The starting design was a helical minibinder of 92 residues, set against the bacterial transcriptional regulator MraZ. Every complex described here was modeled, so structures and binding outcomes alike are predictions, not measurements.

Target sequence: MFRGANAVSLDAKGRLAMPSRHRDELSSRCGGQLVVTVDALDPCLCIYPLPEWERIETTLCALPSLHEETRRLKRLLIGNAVDLELDGSGRLLIPPRLREYVGLDKHVMLVGQLNKFQLWDEQAWNAMEQADREAVKKPGGMPAELLDLTL

Starting binder sequence: SILQALVATLRRLLRQARAEGSSRGDEKFFQLFAAAIASSDNPPSLDDPEAVLDQLEREVEAIEAASDDSESARAQRKYLRIRLRFLKNQLQ

Co-folded model of the target and the binder:
Amino acid sequence: MFRGANAVSLDAKGRLAMPSRHRDELSSRCGGQLVVTVDALDPCLCIYPLPEWERIETTLCALPSLHEETRRLKRLLIGNAVDLELDGSGRLLIPPRLREYVGLDKHVMLVGQLNKFQLWDEQAWNAMEQADREAVKKPGGMPAELLDLTL
Amino acid sequence: SILQALVATLRRLLRQARAEGSSRGDEKFFQLFAAAIASSDNPPSLDDPEAVLDQLEREVEAIEAASDDSESARAQRKYLRIRLRFLKNQLQ
Repeated sequence: MFRGANAVSLDAKGRLAMPSRHRDELSSRCGGQLVVTVDALDPCLCIYPLPEWERIETTLCALPSLHEETRRLKRLLIGNAVDLELDGSGRLLIPPRLREYVGLDKHVMLVGQLNKFQLWDEQAWNAMEQADREAVKKPGGMPAELLDLTL
Repeated sequence: SILQALVATLRRLLRQARAEGSSRGDEKFFQLFAAAIASSDNPPSLDDPEAVLDQLEREVEAIEAASDDSESARAQRKYLRIRLRFLKNQLQ
């Protein structure tokens, strides 16, 4: 399970170093084989271990294609999906088109999201995180089902 | 068209964000859009996605011109630009 956020840098070719704390789990779960695509809602990339991506693909393929929203979702997620592999140094090459799609520069934030990672521009992540903190503080800003949680 | 589908998706996401009481970044982006509509003498039709994008771009430019140089303001401007780029890419 992937947790926490790491500020990392993309090099001139668009490679990032996977934090060492995640490399052992990625090696054991998927042999360093990953899939990157765009997120459906947020301006970030999603990076999945290959077995997790295969489960998502199965779910998407089972959706009825009669609705325009379903066809759009498949085009967005599957149509942008790119296979990646950790190299011998534990680095990933993020495709230029996907970096451009979500506005990634040199400074990015790799965010563990339990079964996947998200990859954000660092400044955009900081702005989004601040807005989320302010939302949680507002009266009625938290869904009722979350108010029952003991953390 | 793809543009019309994206406008319909935008409306649905706004309704979902309001129903959830969320202030995620997409709510900020939609608040910018709502403000642009409210301040326009000739607001764009939601059936004209290119006019909507043009109006959103003008509002982002206005916010950039009016904002200060604080680190928080720079991060917010960068977020708005990335969000606009993301929306434009979904239209292609």

The binder sat mainly on its fourth helix. At one end, its Ala75 and Lys78 met target Gln123, with Lys78 also forming salt bridges to target Asp105 and Asp121, while binder Tyr79 covered target Ala124, Ala127 and Met128. Further along, binder Ile82, Arg83 and Phe86 gathered around target Pro43, and binder Asn89 hydrogen-bonded to the backbone of target Tyr101. From helix 1, binder Arg12 paired with target Glu69, and binder Leu13 touched target Leu41.

## Mutant 1

Changing leucine 13 to tryptophan, serine 72 to histidine and phenylalanine 86 to tryptophan reduced predicted binding relative to the starting design, which served as the reference. The mutant could not be placed reliably on the target. Binder Phe86 had nestled among target Leu41, Asp42, Pro43, Tyr101 and Val102, and binder Leu13 had shared Leu41. Two bulky indoles may have crowded this patch, although no single mutation could be blamed.

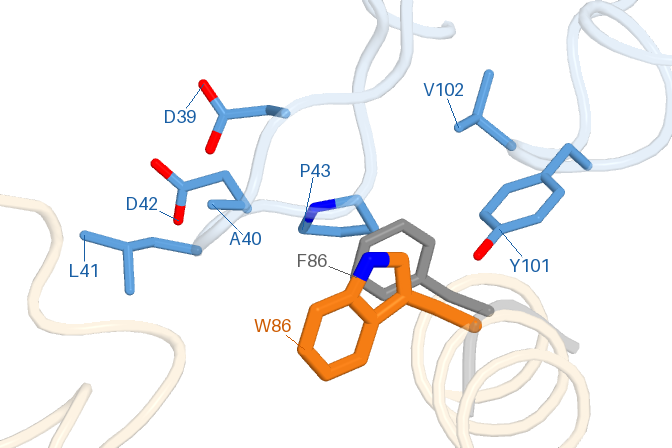
Phenylalanine 86 to tryptophan near target Leu41, Pro43 and Tyr101, with the old side chain gray, the new one orange and target residues blue. The close-ups each come from a single predicted structure, whose polar contacts are dashed; the description keeps to bonds found in a majority of the models.

## Mutant 2

Serine 72 to tyrosine, alanine 75 to asparagine and arginine 83 to histidine were tried together, and predicted binding fell. No dependable pose emerged. Binder Arg83 had lain against target Pro43 and hydrogen-bonded to the backbone of Leu41, which a shorter histidine might not reach. The larger side chains at binder positions 72 and 75, near target Gln130 and Gln123, could also have interfered.

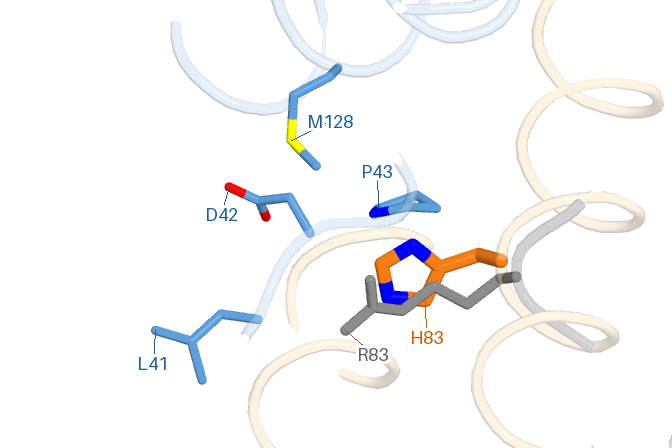
Arginine 83 to histidine, with target Leu41, Asp42, Pro43 and Met128.

## Mutant 3

Alanine 36 to glycine, in helix 2, left predicted binding essentially unchanged. Neither residue kept contact with the target. The pose shifted, giving binder Asp26 a salt bridge to target Arg72 and bringing binder Phe29 and Phe33 against target Arg72 and Leu41, respectively. These extra contacts brought no evident advantage, and the mutation was not kept.

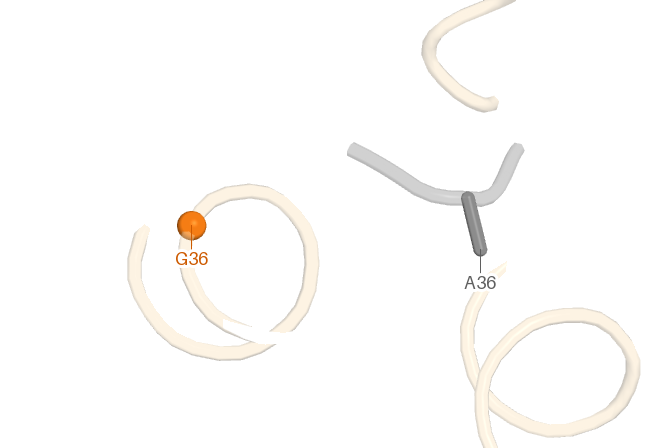
Alanine 36 to glycine, with the old binder overlaid on the new pose and no target residue near enough to draw.

## Mutant 4

With asparagine 89 to methionine as the only mutation, predicted binding was reduced. Binder Asn89 had both rested against target Tyr101 and hydrogen-bonded to its backbone. Methionine offers a hydrophobic surface but no side-chain hydrogen-bond donor, so the loss of a reliable pose suggested that the polar interaction mattered.

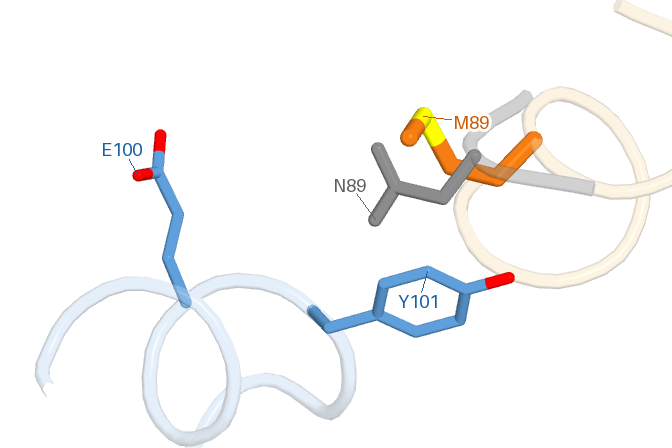
Asparagine 89 to methionine beside target Glu100 and Tyr101.

## Mutant 5

This mutant combined serine 23 to asparagine, tyrosine 79 to phenylalanine and phenylalanine 86 to glycine. Predicted binding dropped, and its placement was uncertain. Glycine removed the ring at the center of the interface and tends to destabilize helices, making it the likeliest cause. However, binder Tyr79 also lost its hydroxyl, and binder Ser23 had grazed the target near Ala131, so the effects could not be separated.

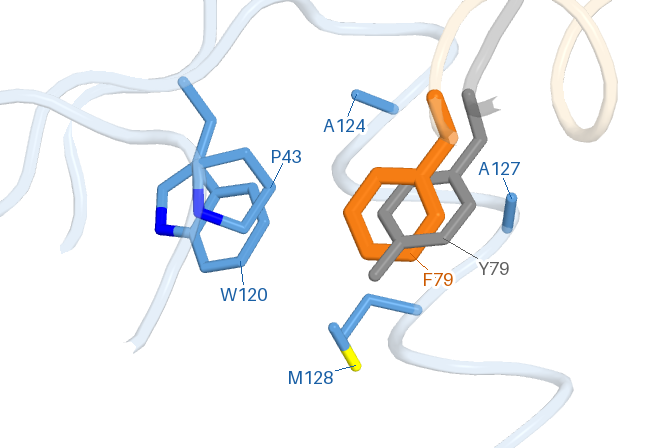
Tyrosine 79 to phenylalanine among target Trp120, Ala124, Ala127 and Met128.

## Mutant 6

Mutating glutamate 20 to asparagine made no appreciable difference to predicted binding. Binder Glu20, in helix 1, had only brushed target Pro143, and asparagine found no lasting partner. The position appeared peripheral, and the reference stayed as it was.

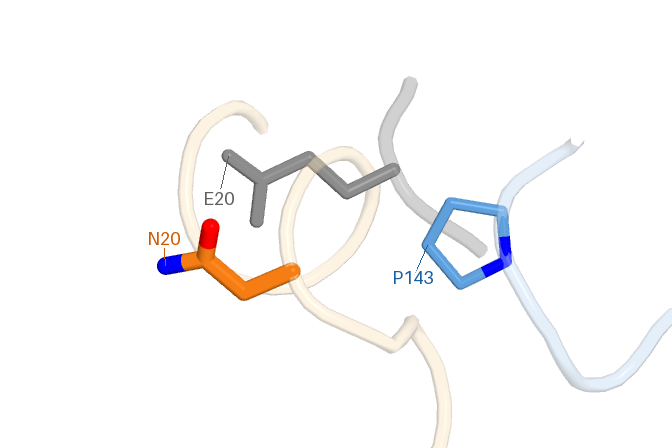
Glutamate 20 to asparagine near target Pro143, with the old binder overlaid on the new pose.

## Mutant 7

Threonine 9 to isoleucine, valine 52 to leucine and asparagine 89 to arginine together reduced predicted binding, leaving no trustworthy pose. Of the three original binder residues, only Asn89 had steadily engaged the target. Arginine can donate hydrogen bonds but may have been too long to preserve the one to target Tyr101. Effects of the other mutations on the binder's fold remained possible.

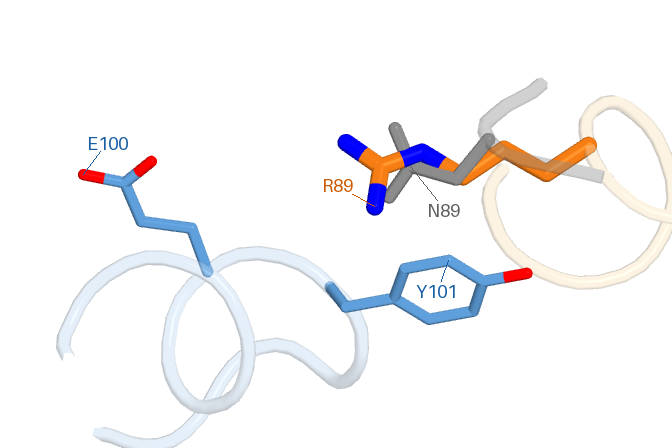
Asparagine 89 to arginine, with target Glu100 and Tyr101.

## Mutant 8

Asparagine 89 to isoleucine was tested alone and lowered predicted binding. Again the complex was poorly defined. Isoleucine is close to asparagine in size, but its branched, nonpolar side chain cannot hydrogen-bond to the backbone of target Tyr101. This supported the inference that the site preferred a short polar group.

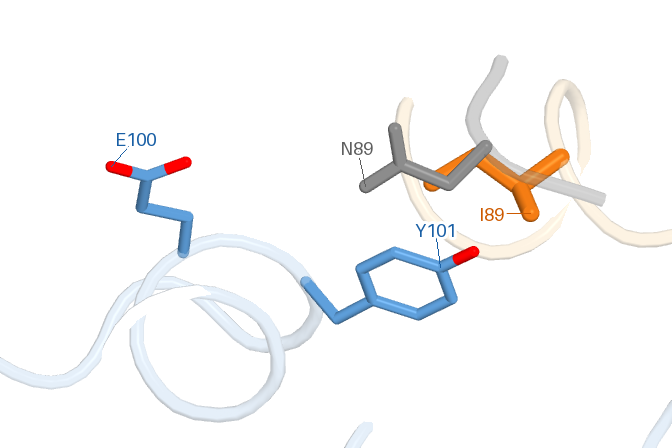
Asparagine 89 to isoleucine next to target Glu100 and Tyr101.

## Mutant 9

When alanine 75 to asparagine was paired with lysine 78 to tyrosine, predicted binding was reduced and no convincing pose remained. Binder Lys78 had bridged target Asp105 and Asp121 and hydrogen-bonded to Gln123. A neutral aromatic ring probably suited that acidic pair poorly. Asparagine at binder position 75 could also have contributed, having appeared in mutant 2 as well.

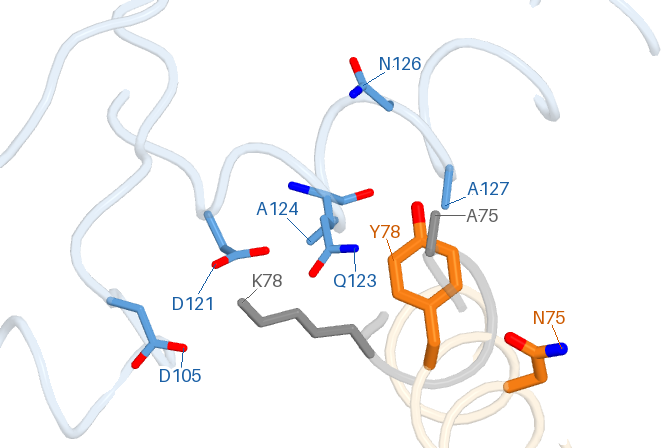
Lysine 78 to tyrosine and alanine 75 to asparagine, overlaid on the earlier pose near target Asp105, Asp121 and Gln123.

## Mutant 10

Arginine 85 to histidine, in helix 4, improved predicted binding. Binder Arg85 had only skimmed target Glu100, Tyr101 and Gly103, whereas histidine hydrogen-bonded to both the backbone and side chain of Glu100. The pose shifted, and binder Ile82 lost contact with target Gly103, but engaging Glu100 apparently outweighed that loss. This mutant became the reference.

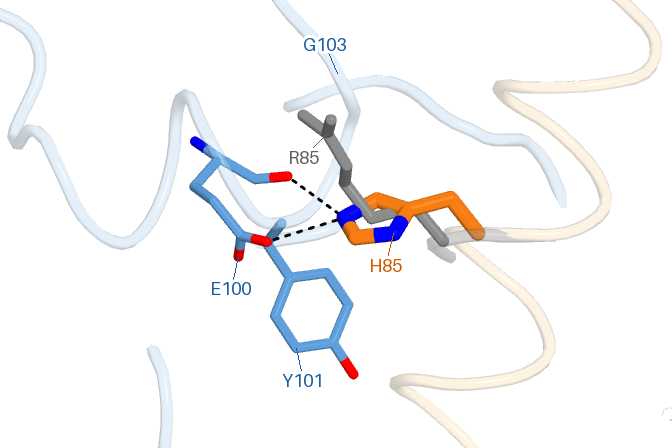
Arginine 85 to histidine, with target Glu100, Tyr101 and Gly103.

## Mutant 11

On the new reference, asparagine 89 to arginine by itself reduced predicted binding. The binder no longer settled into a reliable position. This isolated a mutation from mutant 7 and suggested that a long, charged donor could not stand in for the compact amide at the backbone of target Tyr101.

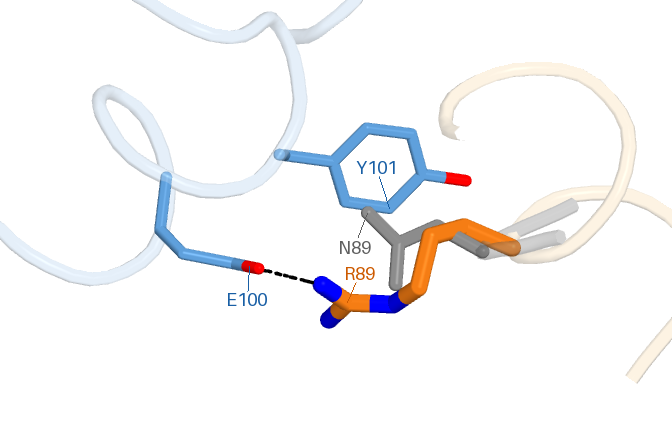
Asparagine 89 to arginine alongside target Glu100 and Tyr101.

## Mutant 12

Phenylalanine 30 to glutamine and glutamine 90 to methionine gave improved predicted binding, and both were carried forward. Binder Gln90 had hydrogen-bonded to the backbone of target Ala40, while methionine made nonpolar contact with target Ala40 and Leu76. The pose moved, bringing binder Ile2 onto target Leu73 and binder Leu6 onto target Leu41. Binder position 30 had no steady target contact before or after, but an indirect contribution could not be excluded.

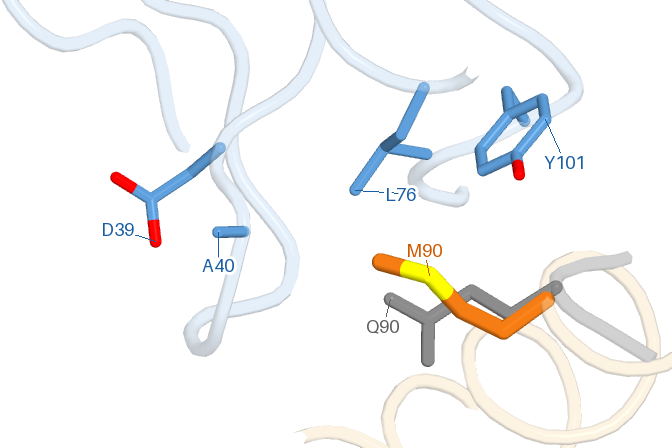
Glutamine 90 to methionine near target Ala40, Leu76 and Tyr101.

## Mutant 13

Alanine 36 to glycine with histidine 85 to arginine sharply reduced predicted binding. No credible pose was found, and the reference was retained. The mutations removed the histidine that had bonded to target Glu100 and may have loosened binder helix 2. Yet glycine 36 and arginine 85 had coexisted harmlessly in mutant 3, so the contacts did not explain the size of the drop.

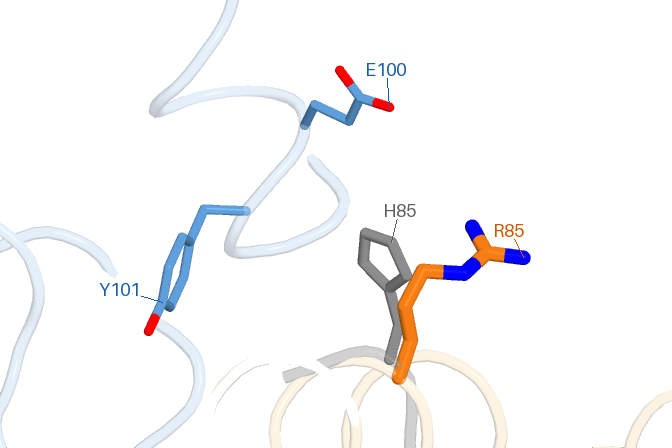
Histidine 85 to arginine beside target Glu100 and Tyr101.

## Mutant 14

Isoleucine 2 to phenylalanine, asparagine 42 to proline and methionine 90 to glutamine were introduced together. Predicted binding improved, making this the reference. Binder Phe2 kept the contact with target Leu73, extended to Ala40, Leu41 and Glu69, and made a backbone hydrogen bond with Glu69. Binder Gln90 regained its bond to the target Ala40 backbone while touching Leu76 and Tyr101, and binder Phe86 also reached Ala40. Binder Pro42 made no steady target contact but may have stiffened its loop. The gain could not be assigned to one mutation.

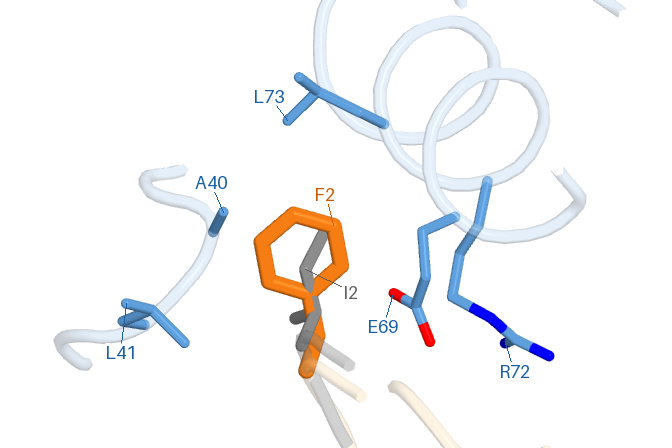
Isoleucine 2 to phenylalanine among target Ala40, Leu41, Glu69 and Leu73.

## Mutant 15

The combination of phenylalanine 2 to isoleucine, glutamate 27 to proline and histidine 85 to arginine improved predicted binding and was kept. Binder Ile2 retained the phenylalanine's contacts except with target Leu41. Binder Arg85 lay against target Glu100 and bonded to its backbone, though not its side chain, and binder Gln90 lost touch with target Tyr101. These contacts did not account for the gain. Binder Pro27, in helix 2 and without a steady target partner, might have acted through the binder's shape.

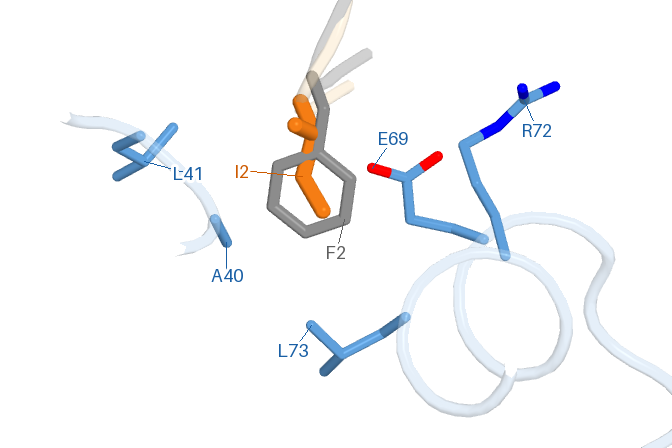
Phenylalanine 2 to isoleucine, with target Ala40, Leu41, Glu69 and Leu73.

## Mutant 16

After leucine 3 to tyrosine, predicted binding was about the same, and the mutation was not adopted. Binder Leu3 had leaned on target Arg72, whereas tyrosine held no contact. Binder Ile2 also lost its packing with target Ala40 and Leu73 and its bond to Glu69, which suggested that these interactions at the tip of helix 1 were dispensable.

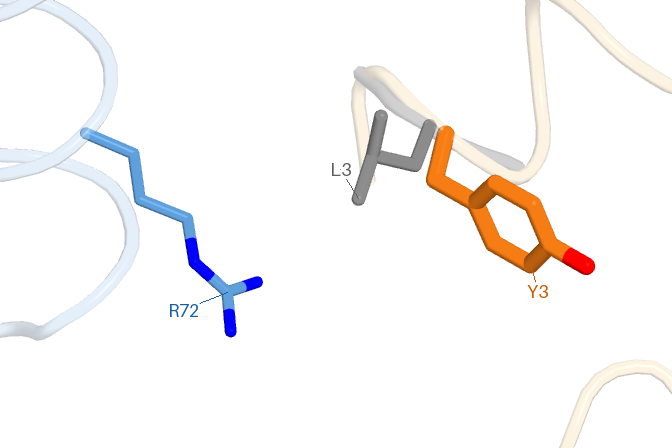
Leucine 3 to tyrosine near target Arg72.

## The final design

Mutant 15 was the best design overall, with predicted binding greatly improved over the start and a confidently modeled interface.

Final binder sequence: SILQALVATLRRLLRQARAEGSSRGDPKFQQLFAAAIASSDPPPSLDDPEAVLDQLEREVEAIEAASDDSESARAQRKYLRIRLRFLKNQLQ

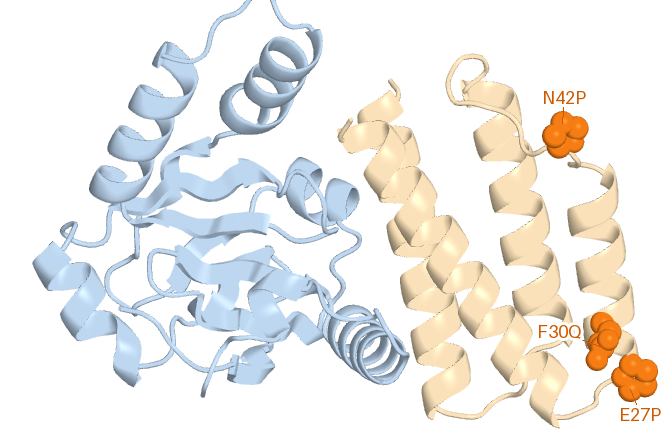
The whole final complex, with the target pale blue, the binder pale orange and side chains that differ from the start as orange spheres.

Binder positions 2, 85 and 90 had all returned to their original residues. Only glutamate 27 to proline, phenylalanine 30 to glutamine and asparagine 42 to proline remained, and none steadily touched the target. Together they presumably helped through the binder's conformation, though none was tested alone.

The predictions favored an interface carried by binder helix 4: a positive Lys78 for target Asp105 and Asp121, an aromatic Tyr79 over target Ala124 to Met128, and a hydrophobic Ile82 and Phe86 around target Pro43. They also favored keeping binder Ala75 small and retaining binder Arg83, which finally reached both the backbone of target Leu41 and the charge of Asp42. These preferences rested on contacts and combined mutations. Binder positions 85 and 90 were more accommodating, taking histidine or arginine at target Glu100 and glutamine or methionine at target Ala40, depending on context, while nonpolar residues early in helix 1 added secondary contacts.

The clearest preference was for a short polar asparagine at binder position 89, where methionine, isoleucine and arginine each reduced predicted binding. More tentatively, the predictions argued against removing the binder's positive charges at 78 and 83, or enlarging or deleting the ring at 86.